# Residue-by-residue substitutions in a nanobody against a DUF4258 domain-containing protein

## The target and the starting design

The target is a DUF4258 domain-containing protein from Bacillaceae, and the sequence used here may be one domain of it. The binder is a nanobody, a single antibody domain that reaches its target through three loops, CDR1, CDR2 and CDR3. Residues in both chains are numbered sequentially along the sequences shown.

Target sequence: MKGKKKEIIKQIQKVLLNKDGIIRVGKHTKDHFIDRGYVRGDIVRCILSGQLNEVQIGWNFRLEKYTPKFVIEGKDLDDNPMVVVLSQDMENIYSVVTIMPPHDRSRFKNCI

Starting nanobody sequence: EVQLVESGGGLVQAGGSLRLSCVASGIIFSIQKMAWYRQPPGNERDWVATIWFDATLYADSVKGRFTVSRDNAKNTLYLQMNSLEPEDTATYYCWDGNTQIWGQGTLVTVSS

Modelled complex:
């Protein structure tokens, strides 16, 4: 599974670095992470610098079916730990499902 | 108005080096996915390299010889080309992923 996770994240990154690659952030998700001080750049940096933690199966409200959710651990623009969950809507389009910011006395800070 | 202006092309001996520049205006440069493409004489435009934040991806034919980078303060995208070969002869184009605008190109000729 670990080797397959590395191939999956490399493929996601390759798709997004292609001319046609799109990261979609819905208004609801955008409002949540703006309130927490995140910008689009943090999301992109996390995905492009990250590792695939796991693949979950979840309901995709846009496609009205169950689709894979890619849980990616990476770093924001300030090199702080960050988690982004992606869903693939089309071959070239990933939507941000959720974001998990670092905690003050949490797992991410205590690893320093 | 969005503009991309390439420069730095010219005639160079095989084994030599050139640095191409692409100066951007009218876009938010620091967050844009940007790429270099090249069009050899009489051929289609081929992808060379992509940069998005710190993430880069290269075509196999240039990997290890070319380096894409950016200077956000100068709104400039660079392509450092080393160990040039005659097959690298082409017009090189800068591309912005947000606007999908191309520059007018800069000609690189590599002589044997």
């Amino acid at each position: 599974m670990k080797g397959k996770k590395k191939e999956i994240i490399k493929q996601i990154q390759k798709v997004l670095l292609n001319k046609d690659g799109i990261i979609r952030v819905g208004k609801h998700t955008k409002d949540h992470f703006i309130d927490r001080g995140y910008v689009r750049g943090d999301i992109v940096r996390c995905i492009l610098s990250g590792q695939l933690n796991e693949v979950q199966i979840g309901w995709n409200f846009r496609l009205e079916k169950y689709t894979p959710k890619f849980v990616i651990e990476g770093k924001d623009l300030d090199d702080n730990p960050m988690v982004v969950v992606l869903s693939q809507d089309m071959e070239n389009i990933y939507s941000v499902v959720t974001i998990m910011p670092p905690h003050d006395r949490s797992r991410f800070k205590n690893c320093i | 108005e969005v503009q991309l202006v390439e420069s730095g092309g010219g005639l160079v001996q095989a084994g030599g080096s050139l640095r191409l520049s692409c100066v951007a205006s009218g876009i938010i440069f620091s967050i844009q996915k940007m790429a270099w493409y090249r069009q050899p004489p009489g051929n289609e435009r081929d992808w060379v390299a992509t940069i998005w934040f710190d993430a880069t991806l290269y075509a196999d034919s240039v990997k290890g010889r070319f380096t894409v980078s950016r200077d956000n303060a100068k709104n400039t995208l660079y392509l450092q080309m080393n160990s040039l070969e005659p097959e690298d002869t082409a017009t090189y184009y800068c591309w912005d992923g947000n606007t999908q605008i191309w520059g007018q190109g800069t000609l690189v000729t590599v002589s044997s």

All structures and binding outcomes described below are computed; none has been measured in an experiment.

In the starting model, CDR2 carries most of the interface. Trp52 of the binder sits in a greasy pocket formed by target residues Leu16, Ile23, Val44 and Leu48. Beside it, Phe53 lies against Gly41, Val44 and Leu77, while Ala55 fits closely between Leu17 and Leu48. Leu57 covers Leu17 and the carbon chain of Lys14, and Thr50 both touches Leu17 and hydrogen-bonds to its backbone.

The other two loops contribute less. In CDR1, the side chain of Lys33 hydrogen-bonds to the backbone of Leu16, Asn18 and Gly21, where a target helix runs into a loop. In CDR3, Trp95 rests on Lys19. Each candidate below changes one or two residues of the current lead, and replaces it only if it is predicted to do better.

## W52F

The first candidate trims the central aromatic residue of CDR2. Trp52 fills the pocket between Leu16, Ile23, Val44 and Leu48 on the target, and phenylalanine keeps an aromatic ring but a smaller one.

The candidate underperforms in silico, so the starting design remains the current lead. The model does not settle on a trustworthy placement for Phe52, so its new contacts cannot be read. A plausible reason is that the smaller ring fills less of a pocket that the indole occupies well.

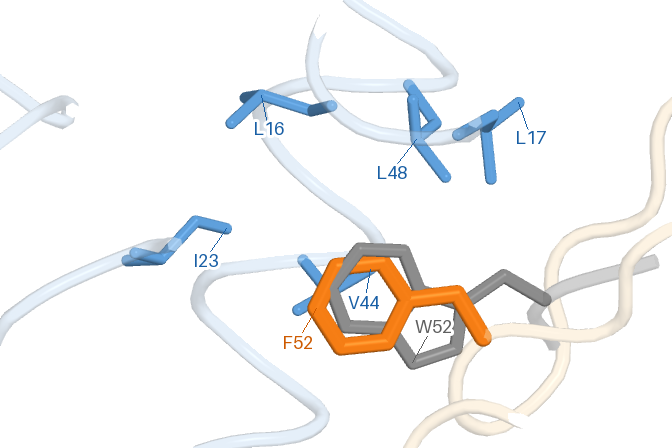
Close-up of W52F, with the old side chain in gray, the new one in orange and target residues Leu16, Leu17, Ile23, Val44 and Leu48 in blue. Throughout, dashed lines are the polar contacts of just the one model drawn; only those that persist from model to model count as bonds in the text.

## D54Y and A55Y

Two neighbouring CDR2 residues become tyrosine together. Asp54 has only marginal contact with the target's Arg45, whereas Ala55 is tucked against Leu17 and Leu48.

By the score, the double substitution is inferior to the current lead, which stays in place. Neither tyrosine has a reliable modelled position. Two large rings may simply be too much for a stretch where alanine sits close to the target, but the pair was tested together, so the fault cannot be assigned to either one.

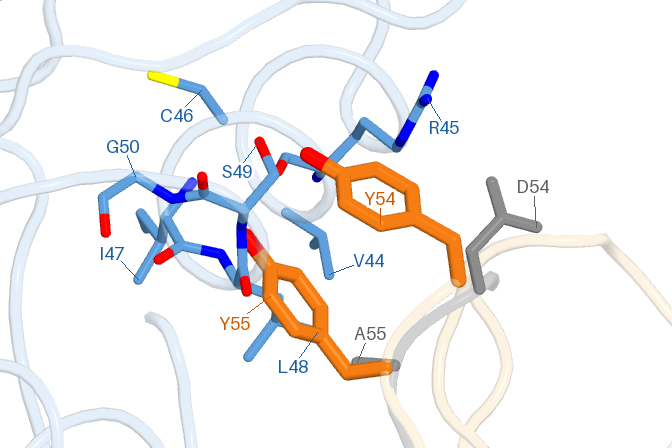
Close-up of D54Y and A55Y laid onto the earlier design's pose, with target residues including Val44, Arg45 and Leu48.

## F53V

Phe53 reaches across Gly41, Val44 and Leu77 of the target. Valine in its place is still hydrophobic, but much smaller and without a ring.

The modelled interaction gets stronger, and F53V is carried forward in a new current lead. Val53 now touches Val44 and Arg45, giving up Gly41 and Leu77, and the neighbouring Asp54 comes to rest against Arg45. The compact side chain possibly lets this part of CDR2 sit better, with an acidic residue nearer a basic one.

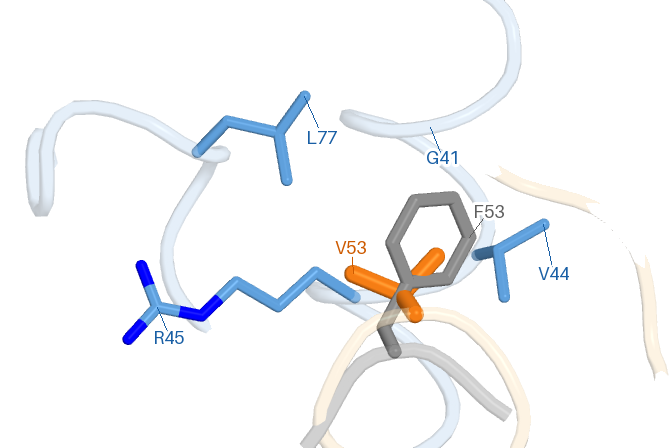
Close-up of F53V, with target residues Gly41, Val44, Arg45 and Leu77.

## L57H

At the far end of CDR2, Leu57 covers Leu17 and the aliphatic part of Lys14. This substitution exchanges it for histidine, which is polar and carries a ring.

The candidate falls far behind the current lead by the score and is set aside. His57 cannot be placed with confidence, so the model shows no replacement contacts. The likely cost is the loss of a purely hydrophobic side chain over Leu17, in a spot where a nearby lysine offers little welcome to a group that can itself become positively charged.

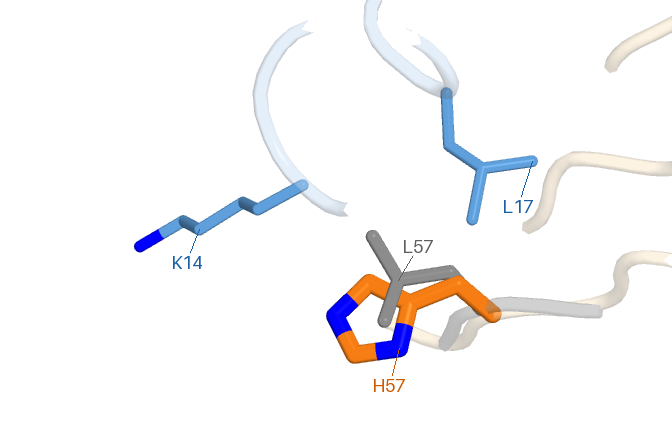
Close-up of L57H laid onto the earlier design's pose, with target residues Lys14 and Leu17.

## W95Q and N98D

Here two CDR3 residues change at once. Trp95 lies on the target's Lys19, and Asn98 has no lasting contact with the target. The first becomes glutamine, the second aspartate.

This candidate outperforms the current lead in silico, and both substitutions are kept. Gln95 makes no stable contact, so the touch on Lys19 is gone, and Asp54 no longer rests on Arg45. In exchange, Asp98 forms a salt bridge with the target's Arg40. That new pairing of opposite charges is the most visible gain, though the two changes were never separated and the share of W95Q is unknown.

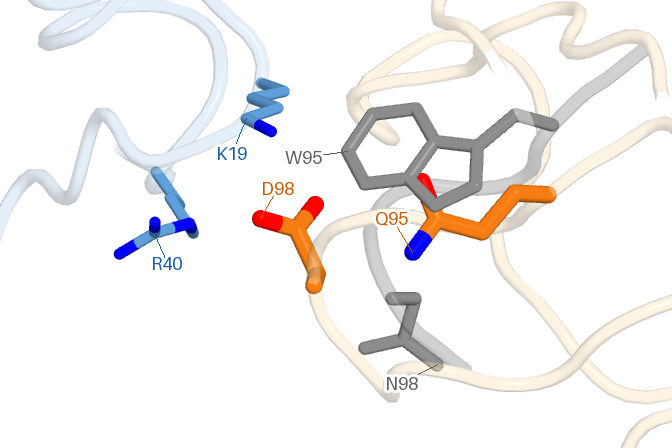
Close-up of W95Q and N98D, with target residues Lys19 and Arg40.

## T56Q and L57I

Thr56 only grazes Leu17 of the target, while its neighbour Leu57 covers Leu17 and Lys14. The pair becomes glutamine and isoleucine, the latter as greasy as leucine but branched closer to the backbone.

The modelled interaction gets much weaker, and the current lead is unchanged. Neither new side chain has a dependable position. If L57I contributes, hydrophobicity alone is not enough at position 57 and the shape of leucine matters too; the longer, polar Gln56 could equally be responsible.

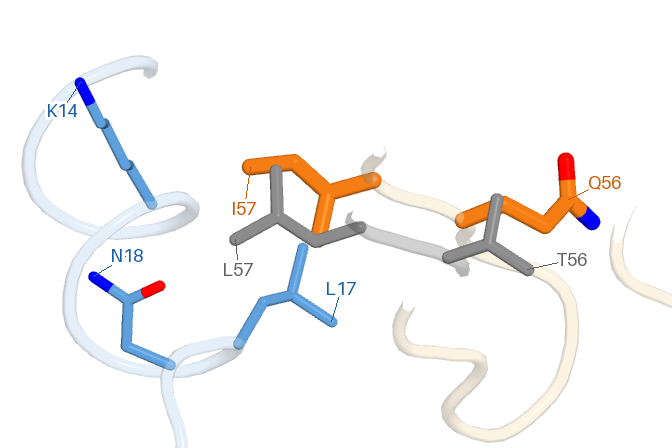
Close-up of T56Q and L57I, with target residues Lys14, Leu17 and Asn18.

## D54S

In the current lead's model, Asp54 forms a salt bridge with the target's Arg45. Serine is smaller and still polar, but carries no charge.

The candidate is greatly inferior by the score, and Asp54 is retained. No confident position emerges for Ser54. The simplest inference is electrostatic: without the carboxylate, nothing at this position can balance the positive charge of Arg45.

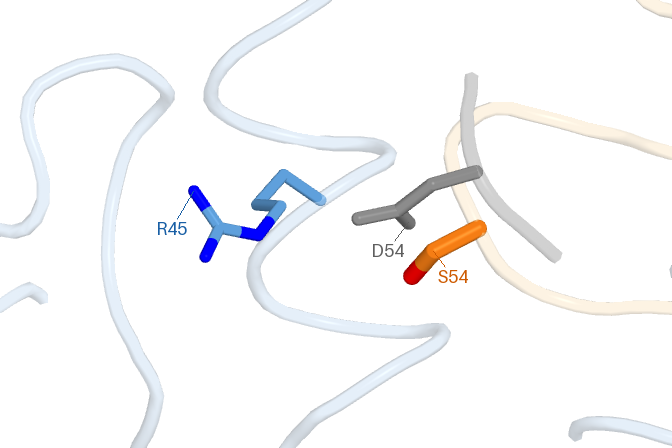
Close-up of D54S, with target residue Arg45.

## I31D

Ile31, in CDR1, lies against Gly41 of the target, near Arg40. The substitution replaces this greasy side chain with a short, negatively charged one.

The result is superior to the current lead by the score, and I31D joins the substitutions carried forward. Asp31 forms a salt bridge with Arg40 and lies against it, while the residue's backbone hydrogen-bonds to the same arginine. Arg40 now has acidic partners from two loops, Asp31 and Asp98, and this added charge pairing probably explains the gain.

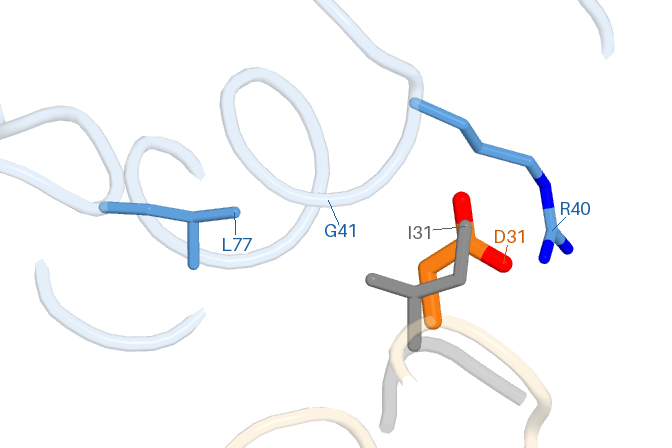
Close-up of I31D, with target residues Arg40, Gly41 and Leu77.

## T50I

Thr50 does two jobs at Leu17: its side chain hydrogen-bonds to the backbone there, and it also touches the leucine itself. Isoleucine is similar in its branching but larger and entirely nonpolar.

Predicted binding drops sharply, and the current lead stands. Ile50 is modelled against Asn18 and Lys19 instead of Leu17. Its side chain cannot hydrogen-bond, so the link to the target backbone is lost, and its new neighbours are polar residues that gain little from a greasy partner.

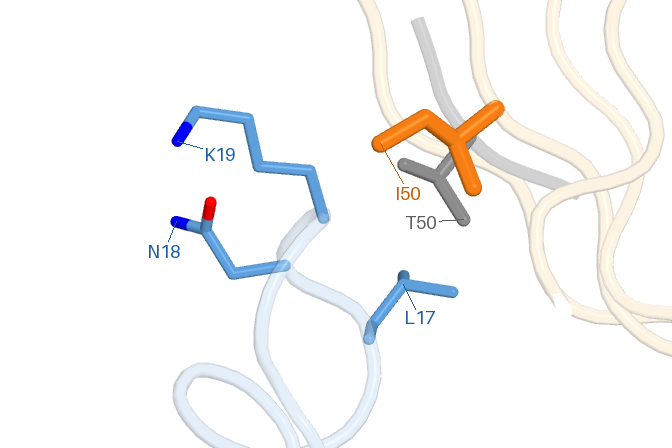
Close-up of T50I, with target residues Leu17, Asn18 and Lys19.

## D31E and V53A

This candidate alters two positions that already differ from the starting design. Asp31 pairs with Arg40, and Val53 touches Val44 and Arg45. Glutamate keeps the charge on a longer side chain; alanine keeps little more than a stub.

The double substitution underperforms by a wide margin, and neither change is kept. Glu31 retains the backbone hydrogen bond to Arg40 but loses the salt bridge and lies against Gly41, while Ala53 has only slight contact with Val44. The losses suggest that the length of the acid and the bulk of the valine both matter, but the test cannot weigh one against the other.

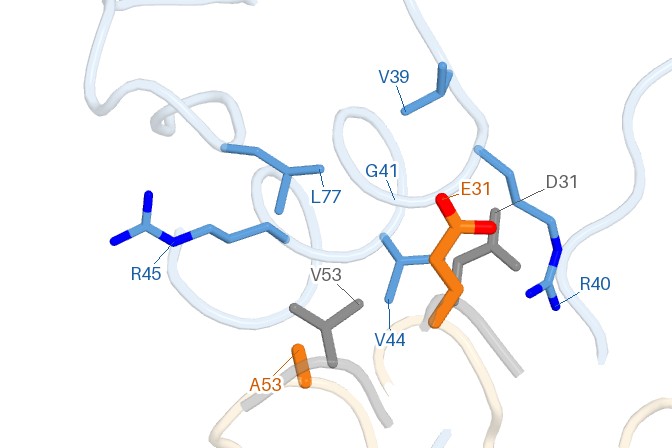
Close-up of D31E and V53A, with target residues including Arg40, Gly41, Val44 and Arg45.

## D31Y and K33R

Both changes fall in CDR1. Asp31 holds Arg40, and Lys33 hydrogen-bonds to the backbone of Leu16, Asn18 and Gly21. Tyrosine brings an uncharged ring; arginine keeps the positive charge on a larger head group.

The candidate is inferior to the current lead, which remains unchanged. Yet the model shows plenty of new contacts: Tyr31 lies over Val39, Gly41 and Leu77, and Arg33 forms a salt bridge with the target's Asp20 while bonding to the backbone of Leu16 and Leu17. Binder residues Tyr37, Trp47 and Trp52 pick up contacts as well. Losing the charge pairing at Arg40 may outweigh these additions, but the contacts do not settle the matter.

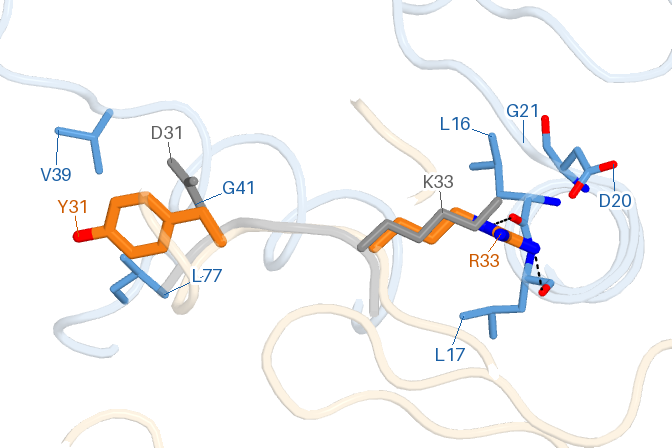
Close-up of D31Y and K33R, with target residues including Leu16, Asp20, Gly41 and Leu77.

## L57Y

Position 57 is tested again. In the current lead, Leu57 rests on Leu17 alone, and tyrosine offers a larger, aromatic side chain with a polar tip.

The modelled interaction gets weaker, and leucine is kept. Tyr57 touches Lys14 as well as Leu17, so the contacts listed do not explain the decline. The bulkier ring may fit less neatly than leucine.

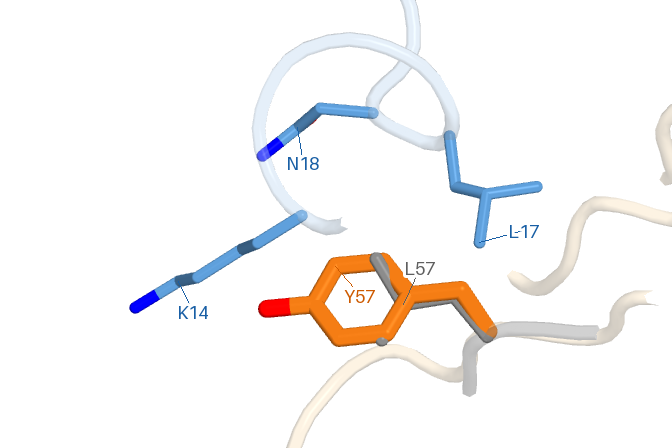
Close-up of L57Y, with target residues Lys14, Leu17 and Asn18.

## D54A and D98S

Two acidic residues are removed together. Asp54 bridges to Arg45 and Asp98 to Arg40; their replacements, alanine and serine, are both small and uncharged.

The candidate does far worse than the current lead in silico, and both aspartates stay. Neither Ala54 nor Ser98 keeps a stable contact with the target. The loss of two salt bridges is the natural explanation, although their separate contributions remain unresolved.

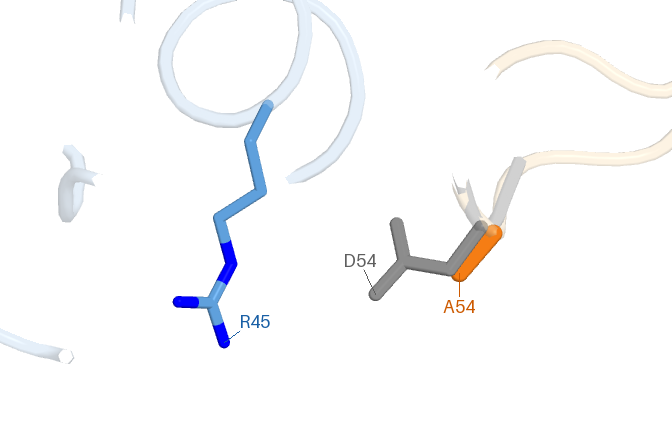
Close-up of D54A, with target residue Arg45.

## A55L

Ala55 fits between Leu17 and Leu48 of the target. Leucine offers more hydrophobic surface to the same two neighbours.

The outcome is a large predicted loss, and alanine remains. Leu55 still touches Leu17 and Leu48, so the contact list alone gives no reason. Crowding is a reasonable inference, since the larger side chain must share a space that alanine already fills closely.

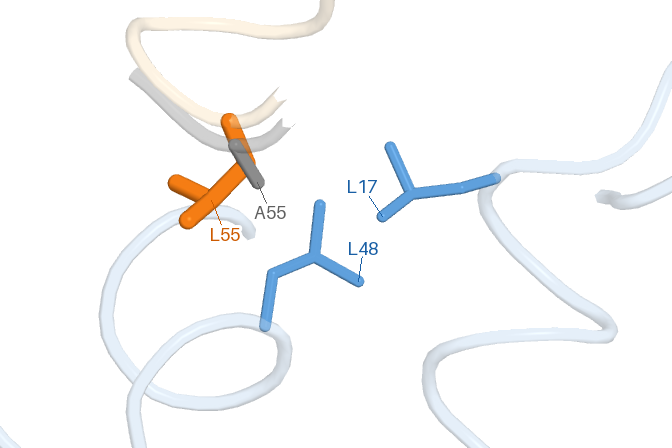
Close-up of A55L, with target residues Leu17 and Leu48.

## D31Y and D54N

Asp31 and Asp54 form salt bridges with Arg40 and Arg45 respectively. Tyrosine replaces the first; the second becomes asparagine, close to aspartate in size but neutral.

By the score, the pair is far inferior, and the current lead holds. The model gives no credible placement for either new residue. Removing two negative charges that face two arginines is the likely problem, with the blame still shared between the substitutions.

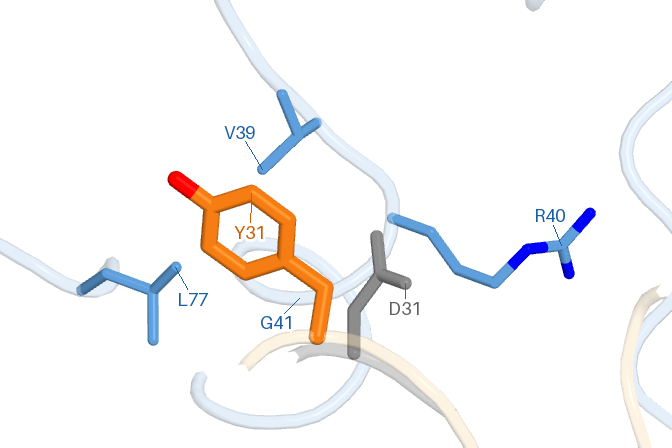
Close-up of D31Y, with target residues Val39, Arg40, Gly41 and Leu77.

## V53F

This substitution restores the starting design's phenylalanine at position 53, now surrounded by the other accumulated changes. Val53 touches Val44 and Arg45.

Predicted binding weakens greatly, and valine is retained. Phe53 regains Gly41 and Leu77 alongside Val44, but Asp31 loses its backbone hydrogen bond to Arg40 and Trp52 loses contact with Leu16. The larger ring may earn its own contacts at the expense of its neighbours'.

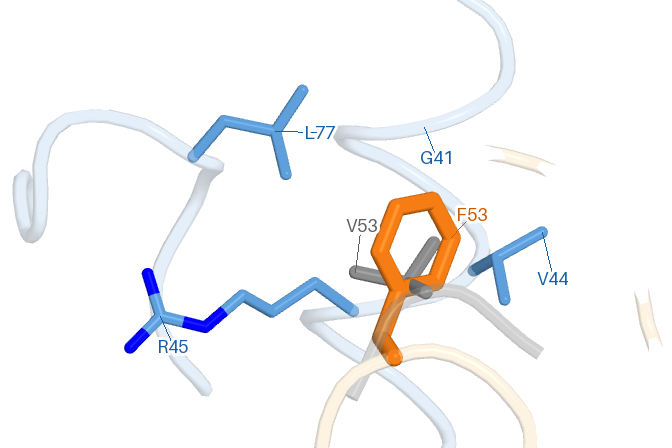
Close-up of V53F, with target residues Gly41, Val44, Arg45 and Leu77.

## The final design

The best design overall is the lead that emerged with I31D. It carries four substitutions relative to the start, I31D, F53V, W95Q and N98D, and is predicted to be far better than the starting nanobody. Its modelled interface is confident.

Final nanobody sequence: EVQLVESGGGLVQAGGSLRLSCVASGIIFSDQKMAWYRQPPGNERDWVATIWVDATLYADSVKGRFTVSRDNAKNTLYLQMNSLEPEDTATYYCQDGDTQIWGQGTLVTVSS

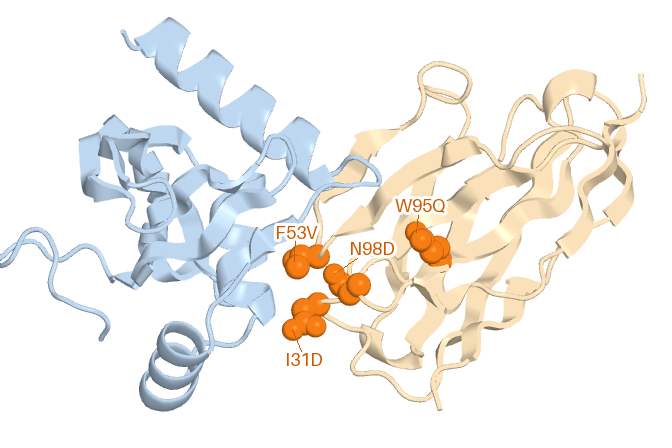
The whole final complex, with the target in pale blue, the binder in pale orange and the side chains that differ from the start as orange spheres.

## What this target wants from a binder

The predictions favor a hydrophobic core ringed by acidic side chains. At the core, position 52 favors tryptophan, which fills the pocket of Leu16, Ile23, Val44 and Leu48 better than phenylalanine does. Position 57 favors leucine over Leu17: histidine and tyrosine both score worse, as does isoleucine when paired with T56Q. Position 55 favors alanine, since leucine is costly there and tyrosine fails alongside D54Y.

Position 53 favors a mid-sized greasy residue. Valine beats phenylalanine in both contexts tested, and alanine does poorly, though only in combination with D31E.

Around this core, the target's Arg40 and Arg45 call for negative charge. Aspartate is favored at position 54, where serine alone is very damaging, and at position 31, where glutamate and tyrosine appear only in losing pairs. Aspartate at position 98 is also supported, but only by paired changes.

Hydrogen bonds to the target's backbone complete the picture. Position 50 favors threonine, whose side chain can make one where isoleucine cannot. Lysine at position 33 serves the same purpose; arginine was tried only together with D31Y, so the case against it is weak.

What the predictions advise avoiding is extra bulk near Ala55 and Val53, and neutral replacements for the aspartates that face the arginines. They also caution against counting contacts: L57Y, A55L and V53F all keep or add contacts at the altered position, yet each is predicted to bind less well.